Target: bacteriocin immunity protein from Lactobacillus.

Target sequence: MFFNKSMSKENEQFKEKLEELISDPAVKSNSALSELLSGAVKKCEKNESIRSIASSLDLQIRSHFAENELPKSVKALQLDLAKYTAFGANGVVLK

Starting minibinder sequence: SKYDDLEELLEYVVYQYKDEGYLSKKEAKIAARKIVKKFKRLYGDEDAEYAEYALEIALDYIN

All structures and binding outcomes here are a model's predictions, not experimental measurements.

## Step 1: positions 6, 22 and 35

The binder mutations L6→S + Y22→D + I35→M are predicted to impair binding, so the starting design remains the running best. Originally, L6 grazes target L79, I35 lies loosely against target L79, A82, A86 and F87, and Y22 has no consistent partner. The model cannot place the mutant reliably, which leaves the cause unclear.

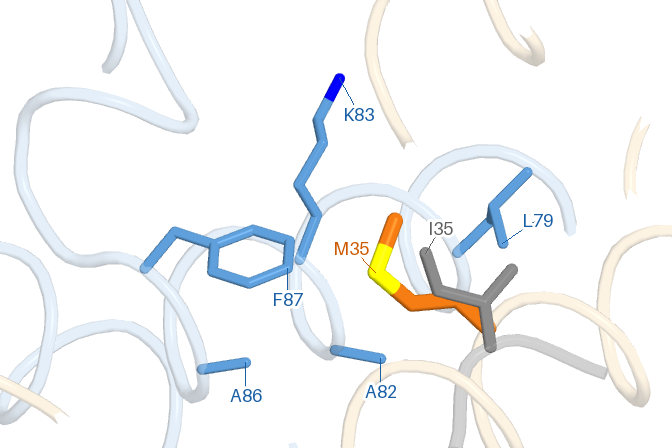
Binder I35→M near target L79, A82, A86 and F87, with the old side chain gray, the new one orange and target residues blue. Here and below, any dashes link polar atoms that lie close in one sampled model; the text follows the consensus of the predictions, so the two can differ.

## Step 2: positions 12 and 35

Y12→F + I35→T is expected to hurt and is dropped. Binder Y12, on helix 1, rests against target F87, and phenylalanine keeps its ring without the hydroxyl. Threonine puts a smaller, polar group on helix 2 near the same target residue. Either might disturb this nonpolar patch, but there is no dependable complex to inspect.

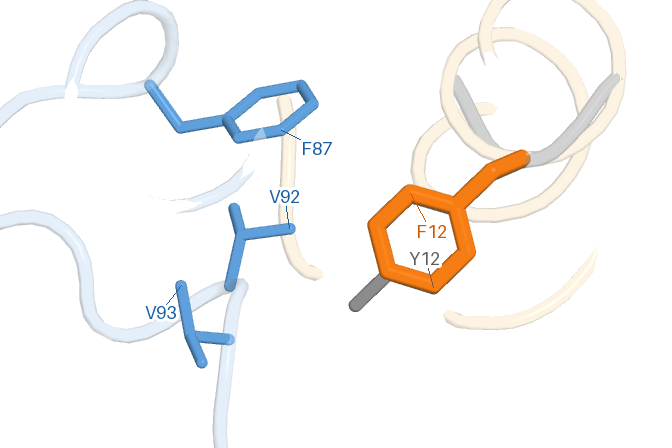
Binder Y12→F, overlaid on the earlier pose, with target F87, V92 and V93.

## Step 3: positions 22 and 38

With Y22→D + K38→A, predicted binding is about the same, and the running best stands. Binder K38 forms a salt bridge with target D58 and lies along target Q78, hydrogen bonding to its backbone. Alanine only brushes target A82, while binder position 22 stays unengaged. K38's polar contacts therefore seem dispensable here, unless the mutations offset each other.

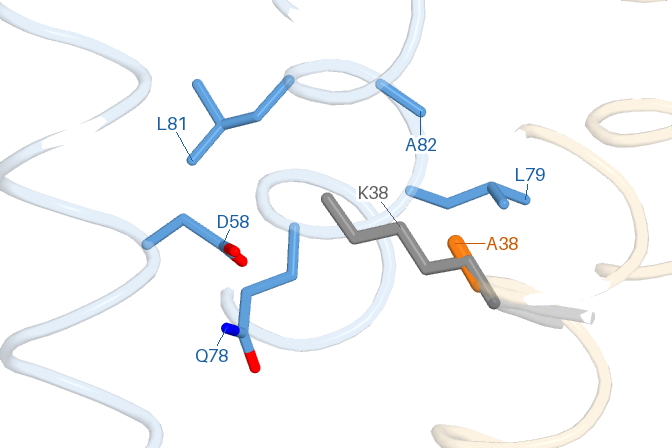
Binder K38→A with target D58, Q78 and A82.

## Step 4: positions 16 and 41

Q16→N + R41→W is predicted to improve binding and becomes the running best. On binder helix 2, R41 forms salt bridges with target D58 and E67 but sits close to the like-charged target R62. Tryptophan gives up the bridges and lies against target R62, E67 and L70, plausibly relieving repulsion while burying more surface.

Elsewhere, binder Y22 gains a backbone hydrogen bond to target N90, and binder I35 and L42 settle against target A86 and K75, respectively. Position 16 has no stable contact before or after, so W41 is the likelier contributor, though it is not tested alone.

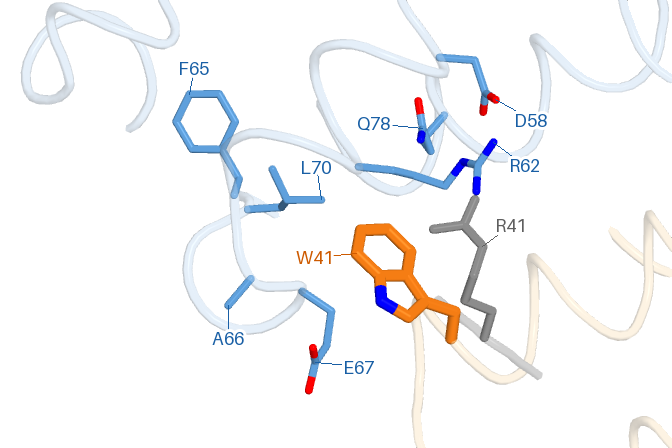
Binder R41→W with target D58, R62, E67 and L70.

## Step 5: positions 5 and 22

D5→W + Y22→H makes the design far less likely to bind, by the model, and is discarded. Binder D5 only skims target L79, while Y22, in the loop, reaches target N90 through its backbone. Tryptophan may be too bulky at this edge, or histidine may shift the loop, but the mutant's placement is too uncertain to tell.

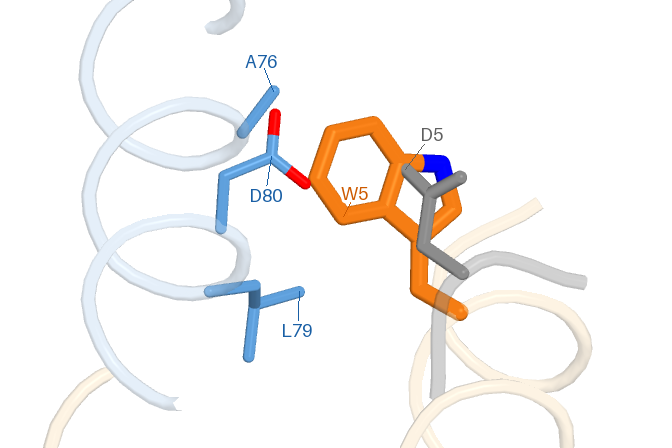
Binder D5→W with target A76, L79 and D80.

## Step 6: positions 13 and 38

Predicted binding is weaker with V13→I + K38→R, and neither is kept. Binder V13 touches target F87, and K38 meets target D58, Q78 and L79. Both mutations preserve chemical character while adding bulk, so shape may be the issue, although the model offers no trustworthy new contacts.

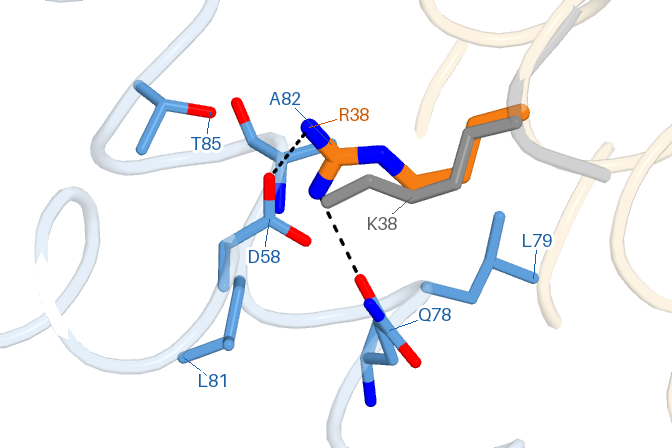
Binder K38→R with target D58, Q78 and L79.

## Step 7: positions 34 and 41

K34→N + W41→K is expected to give a much weaker binder, so the running best is unchanged. Binder K34 has no regular partner, whereas W41 covers target R62, E67 and L70. No clear binding mode emerges, but lysine probably sacrifices the ring's broad contact and returns a positive charge to the vicinity of R62.

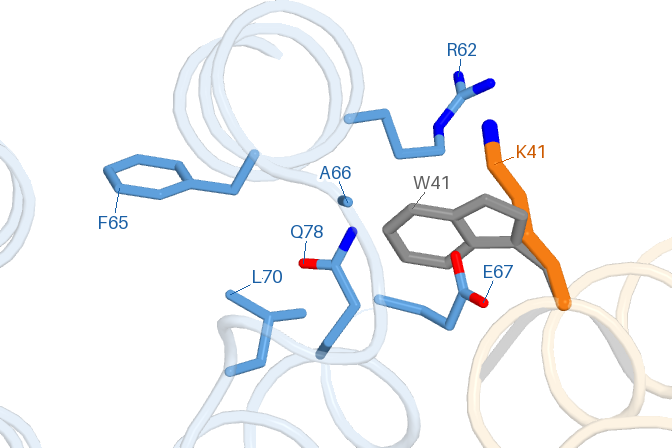
Binder W41→K, overlaid on the earlier pose, with target R62, E67 and L70.

## Step 8: positions 13 and 38

V13→Y + K38→Q is predicted to impair binding and is set aside. Tyrosine keeps the contact with target F87, leans on target K83 and hydrogen bonds to the target backbone at A82 and K83. Glutamine trades the salt bridge for hydrogen bonds to target D58 and R62, and binder W41 now also touches target Q78.

However, binder A31 and I35 lose their packing against target A86, and binder Y22 loses its bond to target N90. The new hydrogen bonds may come at the cost of a close fit along the target's loop.

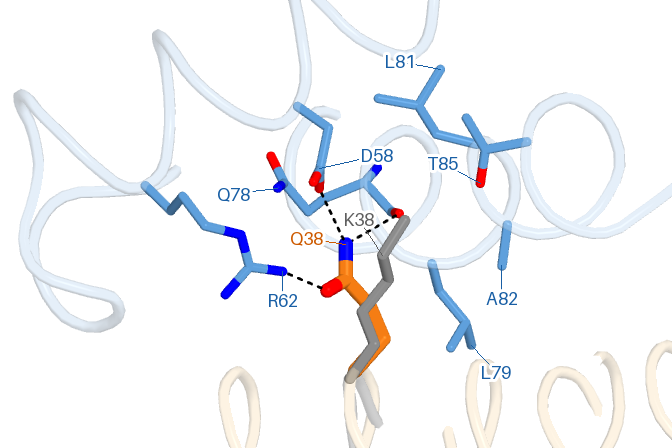
Binder K38→Q with target D58, R62, Q78 and L79.

## Step 9: positions 13 and 39

V13→M + F39→V leaves predicted binding essentially unchanged and is not carried forward. Methionine still meets target F87, but the smaller valine at 39 nearly loses target L79. Binder D5 moves against L79, perhaps compensating, although it and binder E8 now approach the similarly acidic target D80. The bond from binder Y22 to target N90 also disappears.

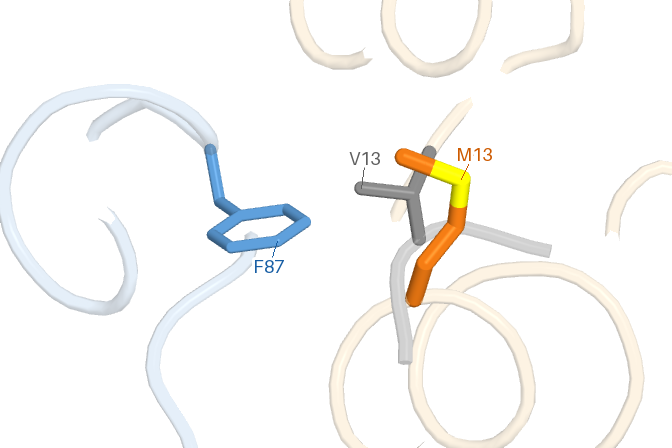
Binder V13→M with target F87.

## Step 10: positions 16, 42 and 43

N16→R + L42→K + Y43→F is expected to hurt substantially and is dropped. Binder L42 nestles among target K75, Q78 and L79, Y43 also touches K75, and N16 has no settled contact. A lysine at 42 could both spoil nonpolar packing and repel target K75, though the model cannot position this mutant with confidence.

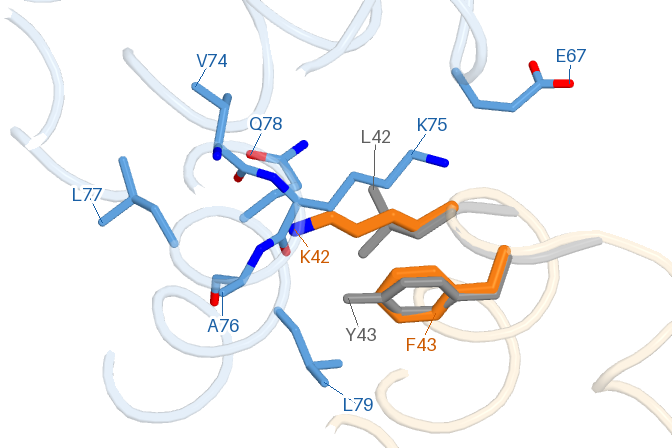
Binder L42→K + Y43→F, overlaid on the earlier pose, with target K75, Q78 and L79.

## Step 11: positions 34 and 35

After K34→D + I35→V, predicted binding is much weaker, and the running best holds. Binder I35 sits against target A86 and F87, which the shorter valine may reach less well. K34 lacks a lasting contact, but aspartate reverses its charge and tends to destabilize helices. Without a reliable complex, both explanations stay open.

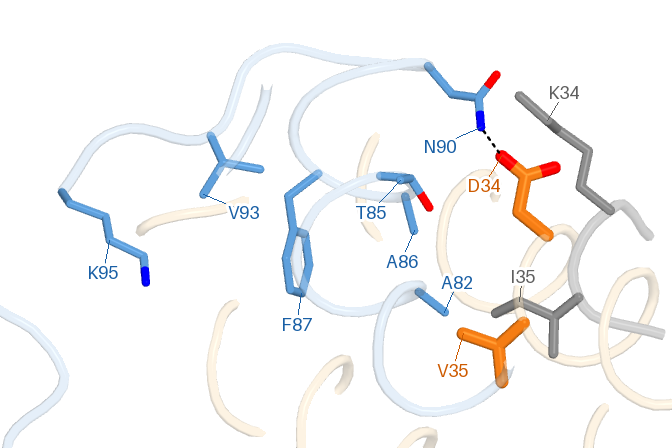
Binder K34→D + I35→V with target A82, A86 and F87.

## Step 12: positions 31, 38 and 39

By the model, A31→V + K38→G + F39→L is far less likely to bind, so it is discarded. Binder A31 faces target A86, K38 pairs with target D58, and F39 rests on target L79. The new arrangement is unresolved. Since smaller residues are tolerated at 38 and 39 in steps 3 and 9, crowding by valine or loosening of helix 2 by glycine seems plausible.

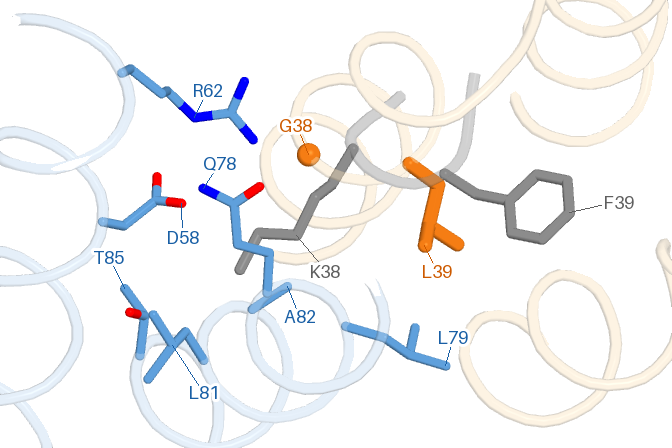
Binder K38→G + F39→L with target D58, Q78 and L79.

## Step 13: positions 9, 31 and 38

L9→F + A31→S + K38→R is predicted to impair binding severely, and none is kept. Binder L9 fits against target L79 and K83, where a ring may be too large. Serine adds polarity opposite target A86, and arginine lengthens the partner of target D58. The model finds no convincing placement, and the effects cannot be separated.

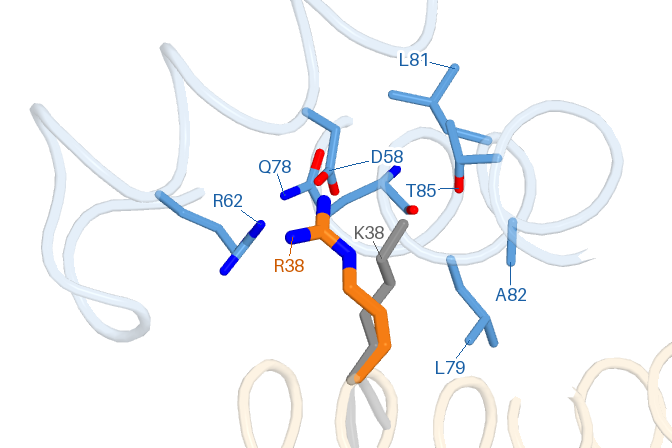
Binder K38→R, overlaid on the earlier pose, with target D58, R62 and Q78.

## Step 14: positions 5, 12 and 37

D5→T + Y12→L + K37→R is expected to give a much stronger binder and becomes the running best. Threonine sits against target L79, which aspartate only grazes, and removes a negative charge near target D80. Leucine keeps the contact with target F87 and adds target L94. Position 37 has no persistent contact either way.

Binder L9 also gains target A82, while binder N16 hydrogen bonds to the backbone of target V93 and binder E20 leans on that valine. Helix 1 appears to seat better overall, though no single mutation can be credited.

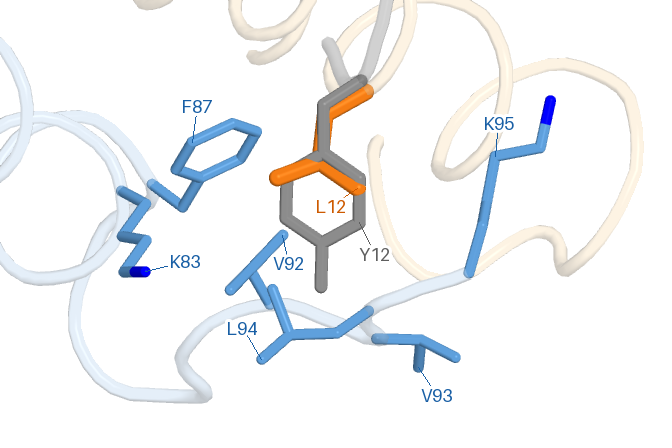
Binder Y12→L with target F87, V93 and L94.

## Step 15: positions 22 and 33

Y22→L + R33→Y is expected to help, and both join the running best. In the binder's loop, Y22 touches target V93, whereas leucine meets target V92, and the neighboring binder L23 gains target N90. An aliphatic side chain may suit these valines better. Position 33 shows no consistent contact before or after, so any contribution from it is unexplained.

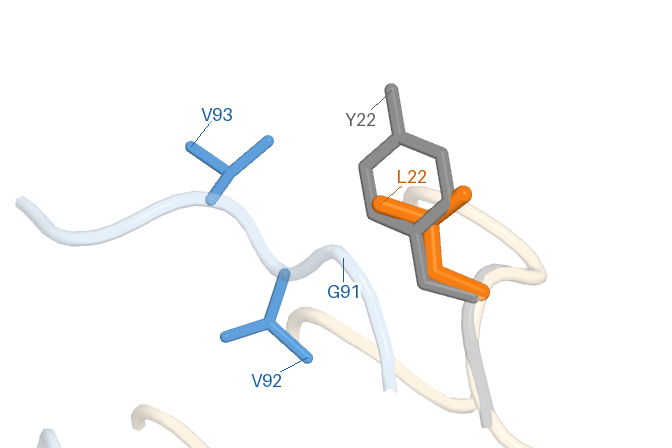
Binder Y22→L with target G91, V92 and V93.

## Step 16: positions 5, 13 and 41

Predicted binding is far weaker with T5→D + V13→I + W41→E, which is dropped. The mutations restore a charge beside target L79, add bulk against target F87 and remove the ring covering target R62, E67 and L70. Glutamate might pair with R62, but it could also repel E67 and offers less nonpolar surface. This is tentative, as the mutant has no well-defined position on the target.

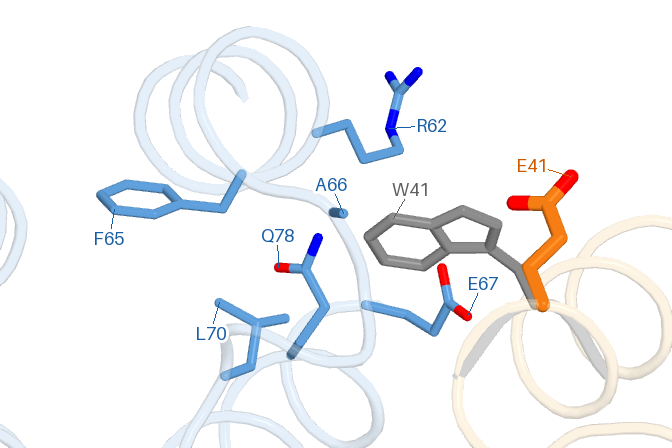
Binder W41→E, overlaid on the earlier pose, with target R62, E67 and L70.

## The final design

The best design overall comes from step 15 and carries D5→T + Y12→L + Q16→N + Y22→L + R33→Y + K37→R + R41→W. Its predicted binding is far stronger than the starting design's, and the model is confident of its interface.

Final sequence: SKYDTLEELLELVVYNYKDEGLLSKKEAKIAAYKIVRKFKWLYGDEDAEYAEYALEIALDYIN

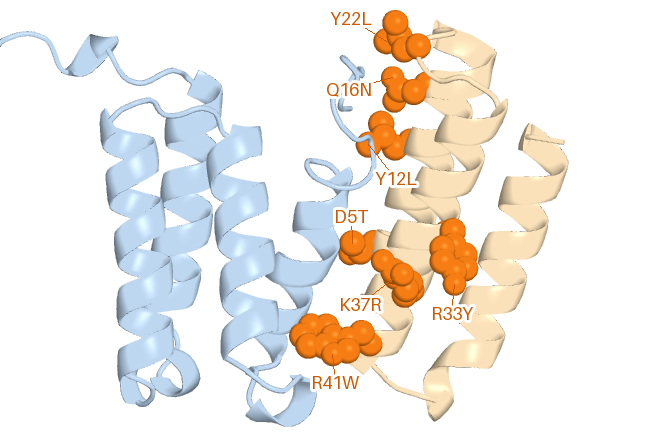
The whole final complex, with the target pale blue, the binder pale orange and side chains that differ from the start as orange spheres.

## What the predictions favor

The predictions favor a largely nonpolar binder face running from target K75 and L79, over A86 and F87, to the loop at V92–L94. Because mutations come in groups, the preferences at individual positions are inferences.

On binder helix 1, the model prefers a small, neutral T5 and an aliphatic L9 against target L79, with L12 and V13 against target F87. N16 supplies a hydrogen bond to the target backbone at V93, and the binder's loop leucines, L22 and L23, cover target V92.

On binder helix 2, it favors a small A31 and a full-sized I35 against target A86, a broad aromatic W41 over target R62, E67 and L70, and L42 and Y43 against target K75. Binder K38 pairs with target D58, but this salt bridge appears optional, and there is some latitude for methionine at 13 and valine at 39.

The predictions argue against charges at binder positions 41 and 42, shorter side chains at 35, glycine within helix 2, and large rings at 5, 9 or 13. Extra polar contacts do not appear worth a loss of close packing.